Antibody Fv design against the DNA binding domain of an archaeal methylated-DNA-[protein]-cysteine S-methyltransferase

Target, from Candidatus Aenigmatarchaeota archaeon: MSFPEKVFSLLAQIPPSKVTTYAELARAAGRPKAWRWVGRILSQNSEPDKYPCYKVVKSDGTLGGYSRGLNEKMRRLEKEGIKTKNKRVDLNKHFHKFK

Starting Fv: VH: QVQLTESGPGLVAPSQSLSITCTVSGFSLTRYSVHWVRQPPGKGLEWLVVIRGKGLKFYNSALKSRLSISKDNSKSQVFLKMNSLQTDDTAMYYCARNSPFGYWGQGTTLTVSS VL: DIELTQSPATLSVTPGDSVSLSCRASQSVIRNLHWYQQKSHESPRLLIKYANQLASGIPSRFSGSGSGTDFTLSINSVETEDFGMYFCQQSALVRDTFGGGTKLEIK

Co-folded model of the target and the binder:
Amino acid sequence: MSFPEKVFSLLAQIPPSKVTTYAELARAAGRPKAWRWVGRILSQNSEPDKYPCYKVVKSDGTLGGYSRGLNEKMRRLEKEGIKTKNKRVDLNKHFHKFK
Amino acid sequence: QVQLTESGPGLVAPSQSLSITCTVSGFSLTRYSVHWVRQPPGKGLEWLVVIRGKGLKFYNSALKSRLSISKDNSKSQVFLKMNSLQTDDTAMYYCARNSPFGYWGQGTTLTVSS
Amino acid sequence: DIELTQSPATLSVTPGDSVSLSCRASQSVIRNLHWYQQKSHESPRLLIKYANQLASGIPSRFSGSGSGTDFTLSINSVETEDFGMYFCQQSALVRDTFGGGTKLEIK
């Protein structure tokens, strides 16, 4: 599988009410230094239900960007029971680490 | 009103190439993905390929060497091509928007026969 | 790729019966499992998404359950319009796959 294929497949497998980080996606997809490339791959996502790129945040829990705007990112996260406070997610509560 | 409509040649000889078109309305091809799915007569559904809003493509592994997909965003059209047709490529061909597939075309029948 | 196995292949019932259809994945899809109904000469219709979420416009007699590898579609009190084919589909990887289908037919 190519690196973009791995990234999208990992996205599709984020469990309900969980988030991950750009760095963790890069690591799990086999290129741990490629978190900026992950960001570019996620910007090409046209299937947000299948590939929940709104569930990808920065390593400090701050939300980062979203192609449909930050308010929509927060709305989608809240719909899954993931509270955002000061544009930040509690990673102790919601972080998903891939195998 | 989201709508997808397939059109194709109907009947094609073995070893020839297929070209079928999905014409969409009610949404932009730059914001949504379009998938192709086929169904041989009396059989199940087989996913073929997706083209995403910004042009990324993923293909069925078994058919990858024979498939290509492209689109014209301004004409709201998605194009499926399949080479080296055989009789077992006879099927109904559907286009559908975004997985899980809430929106499907009505399908177009392809018959591959001498 | 992820293989989906549906059972039974055919299920013959009388209207008013309640039924369950099974879909098993060759590896965990977590909750990325969806159900479709297809009637004769029609396109597939999305019934259930993400294991247990009812799709828009679908009657509440349909429900889904399961996670991981084992999933069930249940129809409470089958109506005459429910006869047809039922397919499961996974979206856990970039390549979607479908199960082979279960035919629900009148006894």

The site combines a helical face of the target (P4, E5, F8, S9, A12, Q13) with a stretch that leaves another helix at S43 and Q44 and continues as a loop through N45, S46, E47, D49, K50 and Y51. P16 and R68 lie in other loops. Heavy and light chain residues carry the prefixes H: and L:, and target residues have none. Numbering is sequential along each chain and follows no antibody scheme. All structures and binding effects described here are computed, and none has been measured.

In the starting design, CDR-H1 and CDR-H3 hydrogen bond to S46 and E47, while CDR-H2 covers E5, F8, Q44 and Y51. The light chain reaches A12, Q13 and the backbone of D49 and K50, and forms salt bridges from L:R95 to E5 and from L:D96 to K50.

Predicted affinity after L:V94I/L:R95Q stands above that of the starting design. In CDR-L3, L:V94 lies against E5, F8 and Y51 and hydrogen bonds to K50 through its backbone. Isoleucine keeps all of this except the F8 contact, which H:L56 also loses. L:Q95 gives up the salt bridge to E5 and finds no lasting partner. The contacts do not explain the gain, and neither substitution can be credited alone, but the salt bridge appears dispensable. Both are carried forward in the best design so far.

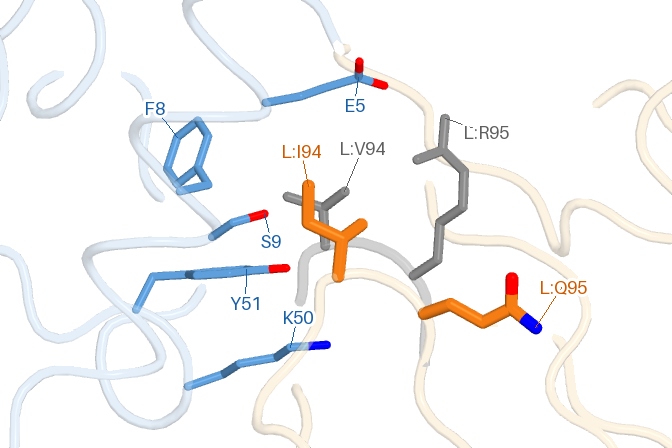
L:V94I/L:R95Q near E5, F8, S9, K50 and Y51, with old side chains in gray, new ones in orange and target residues in blue. Here and below, any dashes link polar atoms that lie close in one sampled model; only those that persist from model to model count as bonds in the text.

For H:S99A, the computed effect on binding is unfavorable. H:S99 in CDR-H3 hydrogen bonds to E47 through its backbone, whereas alanine only grazes E47, D49 and K50. Alanine has the same backbone groups, so the serine side chain may help hold the loop where that bond can form. Serine stays.

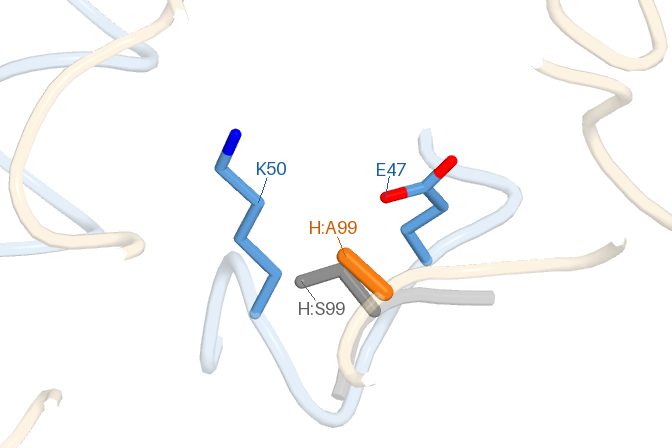
H:S99A beside E47 and K50.

L:S91A probably impairs binding, going by the prediction. Serine and alanine both rest against K50 at this CDR-L3 position, so the contacts offer no explanation. A small polar side chain may be a better neighbor for the lysine than a methyl group. The substitution is dropped.

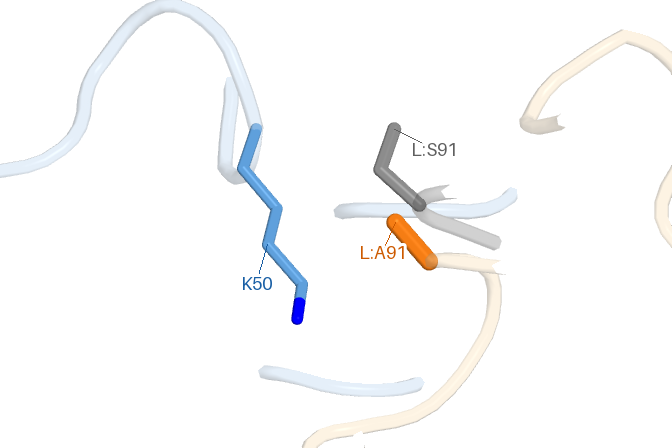
L:S91A beside K50.

The H:R31D variant is predicted to bind about as well as the best design so far. This CDR-H1 arginine sits near the like charge of R68 in the starting model, but by now it only brushes S46 and R68, and aspartate does the same. Reversing the charge creates no salt bridge, presumably because the position is too peripheral. Arginine is retained.

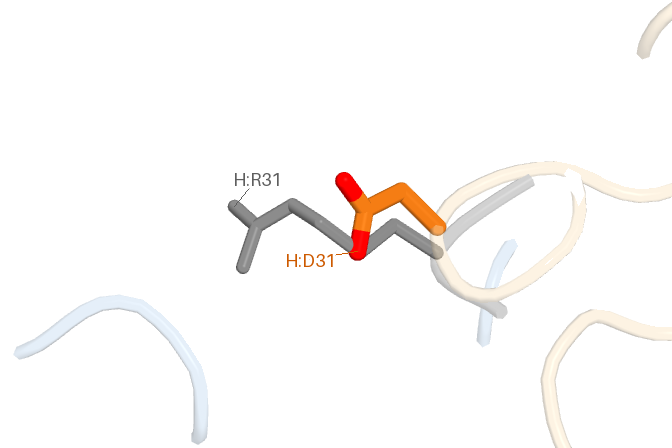
H:R31D, with no target residue near enough to be drawn.

The H:S99L change hurts predicted binding severely. Serine supplies its backbone hydrogen bond to E47, while the leucine variant cannot be placed reliably on the target. Like alanine, leucine lacks the hydroxyl, and it also brings a bulky hydrocarbon group toward charged residues. Together the results suggest that this position needs to be both small and polar.

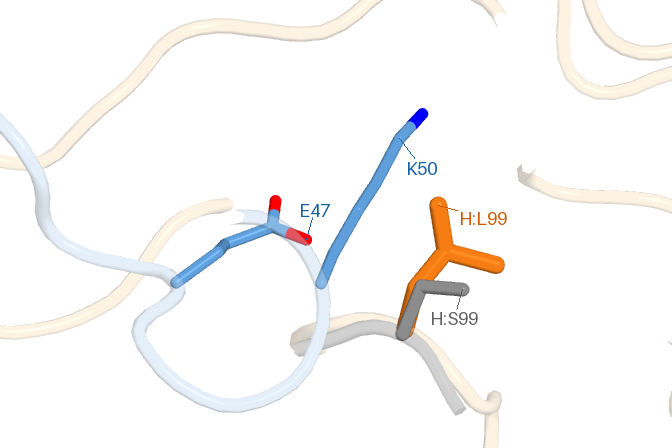
H:S99L beside E47 and K50.

Expected affinity after H:S33N/H:N98L falls far below that of the best design so far. H:S33 in CDR-H1 hydrogen bonds to S46, H:N98 in CDR-H3 hydrogen bonds to the S46 backbone, and both lie against E47. The variant yields no dependable model of the complex. Asparagine may crowd the serine's space, and leucine has no side-chain group for hydrogen bonding, but this pair alone cannot apportion the loss. Neither is kept.

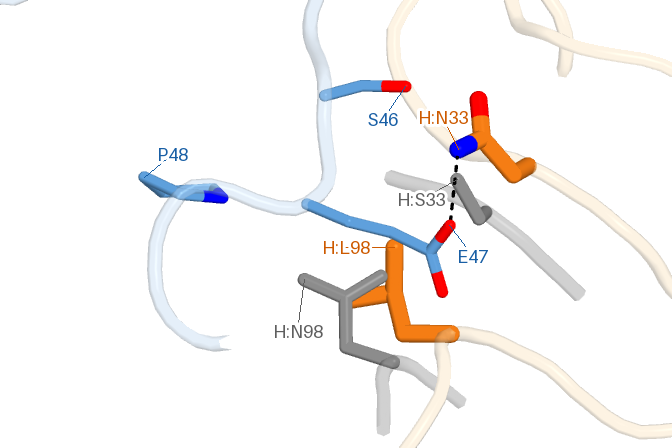
H:S33N/H:N98L near S46, E47 and P48.

The prediction for H:Y32D is strongly unfavorable. H:Y32 in CDR-H1 makes only glancing contact with S46, yet with aspartate there the binding mode becomes uncertain. So light a contact does not account for the loss. The ring may support the neighboring residues that grip the target loop, or a new negative charge may be unwelcome in the region of E47. Tyrosine stays.

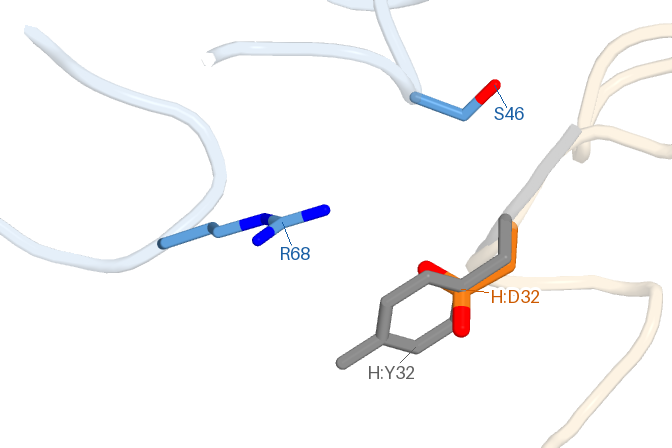
H:Y32D with S46 and R68.

H:N98Y/L:N32V is expected to impair binding greatly. Each asparagine hydrogen bonds to the target backbone, H:N98 at S46 and L:N32, in CDR-L1, at A12. No trustworthy arrangement emerges once they are replaced. Tyrosine is probably too large to stand in for the compact amide, and the valine side chain cannot hydrogen bond. Either could be responsible, and both are discarded.

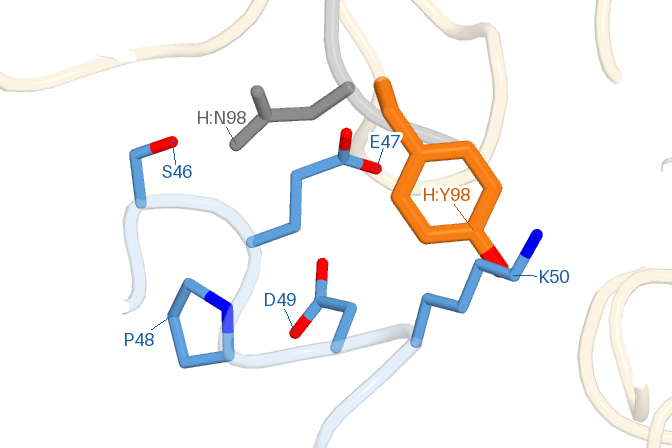
H:N98Y, with the variant laid onto the earlier design's pose, near S46, E47, P48, D49 and K50.

The H:N98D variant binds far worse in the prediction. Aspartate nearly matches asparagine in shape, but the complex no longer settles into a credible geometry. The substitution removes the amide's hydrogen bond donor, a likely partner for the S46 backbone, and puts a negative charge next to E47. The right size is apparently not enough.

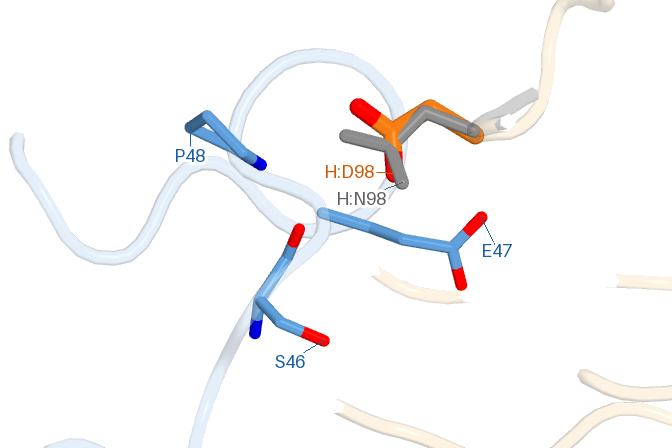
H:N98D near S46, E47 and P48.

On its own, the H:N98L change hurts modelled binding badly. The asparagine's contacts with S46 and E47 again give way to an unresolved binding mode. Leucine is thus sufficient for a loss like that of H:S33N/H:N98L, which leaves the effect of H:S33N unknown. With acidic, aliphatic and aromatic replacements all in failing variants, the likely requirement is a compact, neutral hydrogen bond donor. H:N98 remains.

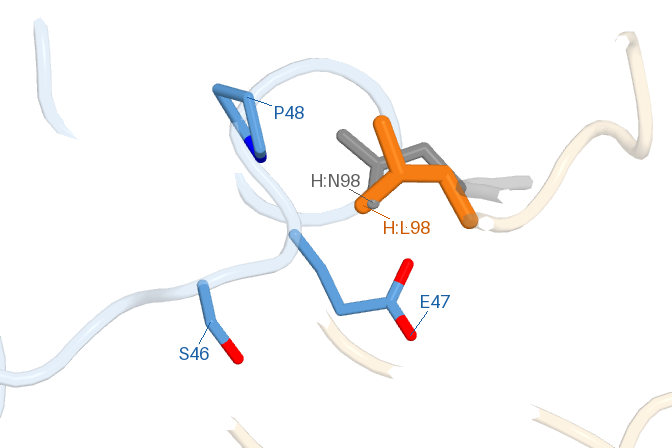
H:N98L near S46, E47 and P48.

Computed affinity after L:I30T stands below that of the best design so far. L:I30 in CDR-L1 leans on Q13, and the shorter, more polar threonine keeps no consistent hold on the target. A backbone hydrogen bond appears between H:R31 and R68 but does not make up the difference. Nonpolar cover for Q13 seems to matter, and isoleucine is retained.

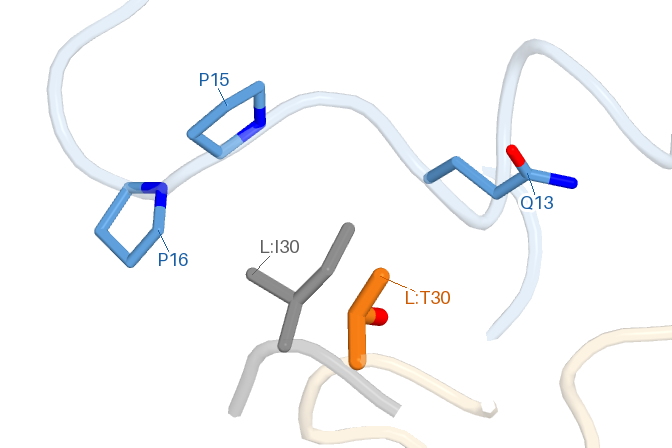
L:I30T near Q13, P15 and P16.

For L:A92V, the computed call is favorable. L:A92 in CDR-L3 meets Q13 through a backbone hydrogen bond, whereas valine engages it through side-chain packing. L:I94 also gains contact with S9, while L:Y50 loses its hydrogen bond to the K50 backbone. The added methyl groups plausibly bury more of the Q13 side chain, in line with the preference at L:I30. L:A92V joins the best design so far.

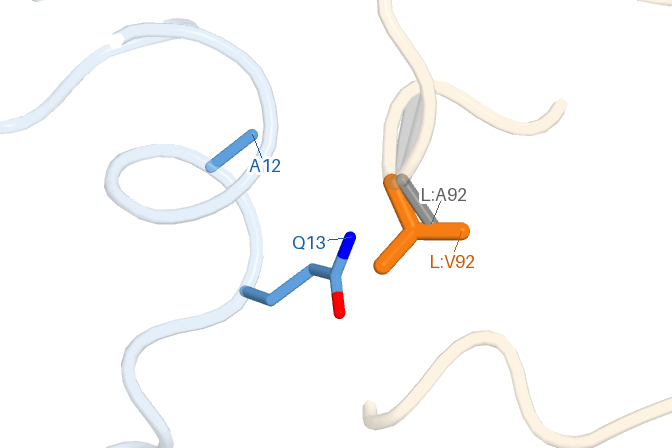
L:A92V beside A12 and Q13.

L:Y50I probably makes little difference to predicted binding. In CDR-L2, the tyrosine's hydrogen bond to the D49 backbone is exchanged for isoleucine resting against D49. Elsewhere H:R52 gains a salt bridge to E47, H:L56 reaches F8 and H:P100 reaches D49, while the hydrogen bonds from H:S33 to E47 and from the H:G53 backbone to S46 disappear. Gains and losses seem to cancel, and tyrosine stays.

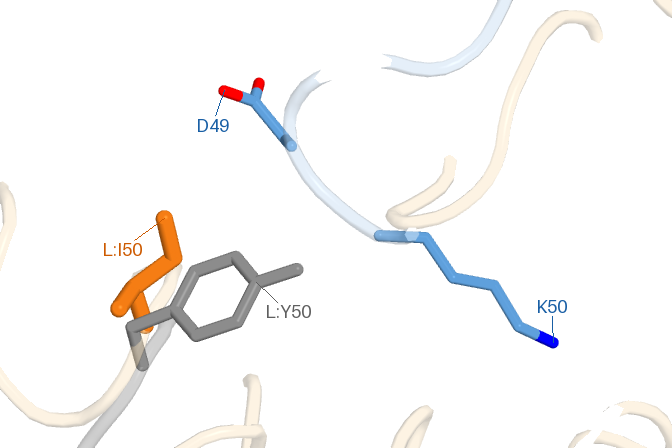
L:Y50I beside D49 and K50.

The H:V50H/L:S91D variant is modelled as binding far worse. Beforehand, H:V50 in CDR-H2 is at the very edge of contact with E47 and L:S91 lies against K50. Afterward no convincing complex forms. Aspartate might seem a good partner for K50, but that lysine already pairs with L:D96, so another acid could be costly to bury. Histidine could also crowd the residues around E47. The causes cannot be separated, and neither substitution is kept.

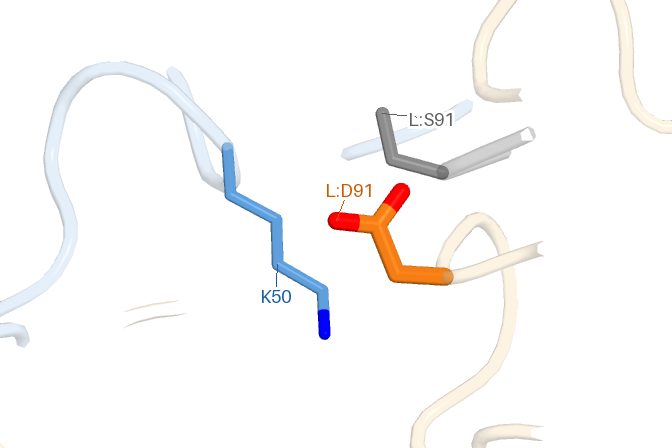
L:S91D beside K50.

The H:R52F change helps predicted binding greatly. In the best design so far, this CDR-H2 arginine lies across F8 and Y51 and hydrogen bonds to N45. Phenylalanine gives up the hydrogen bond and nestles against all three. H:K54 gains a hydrogen bond to the S43 backbone and H:L56 closes onto F8 and Q44, while L:I94 loses S9. A neutral ring probably suits this aromatic patch because it fills the space without the cost of partly burying a charge. The substitution is carried forward.

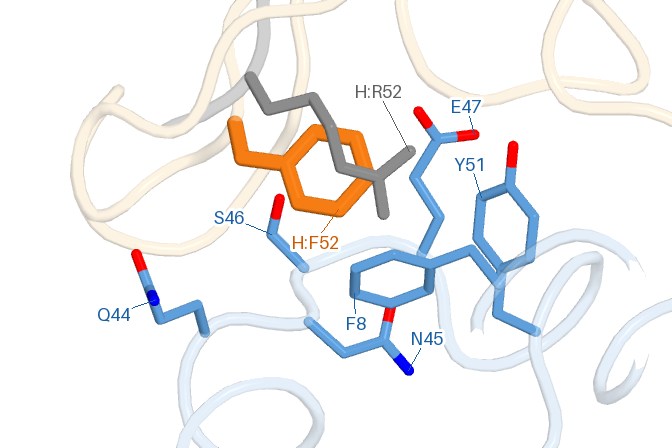
H:R52F among F8, Q44, N45, S46, E47 and Y51.

The best design overall carries H:R52F, L:A92V, L:V94I and L:R95Q. Its predicted binding is far better than that of the starting design, and its interface is modelled with confidence. In that model L:V92 has both the side-chain contact and the backbone hydrogen bond with Q13, and L:I94 touches F8 again.

Final Fv: VH: QVQLTESGPGLVAPSQSLSITCTVSGFSLTRYSVHWVRQPPGKGLEWLVVIFGKGLKFYNSALKSRLSISKDNSKSQVFLKMNSLQTDDTAMYYCARNSPFGYWGQGTTLTVSS VL: DIELTQSPATLSVTPGDSVSLSCRASQSVIRNLHWYQQKSHESPRLLIKYANQLASGIPSRFSGSGSGTDFTLSINSVETEDFGMYFCQQSVLIQDTFGGGTKLEIK

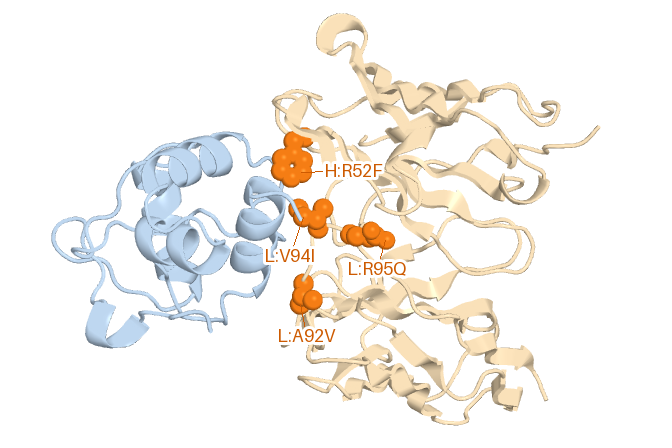
The whole final complex, with the target in pale blue, the binder in pale orange and side chains that differ from the start as orange spheres.

The predictions favor a binder that combines nonpolar packing with a precise polar grip. The F8 and Y51 patch is best served by an aromatic ring at H:52, with the hydrophobic H:L56, H:F58 and L:I94 around it. Q13 prefers branched nonpolar side chains at L:30 and L:92. The S46 and E47 loop is held by H:S33, H:H35, the H:G53 backbone, H:N98 and H:S99, and the models favor keeping a neutral amide at H:98 and serine at H:99. K50 is met by L:D96, the backbone of L:L93 and L:I94, and a small polar residue at L:91.

There is apparent latitude at H:31 and L:50, and the salt bridge from L:95 to E5 need not be preserved. The predictions argue against nonpolar replacements at H:98 and H:99, an acid at H:32 or H:98, and trimming the side chains at L:30 or L:91.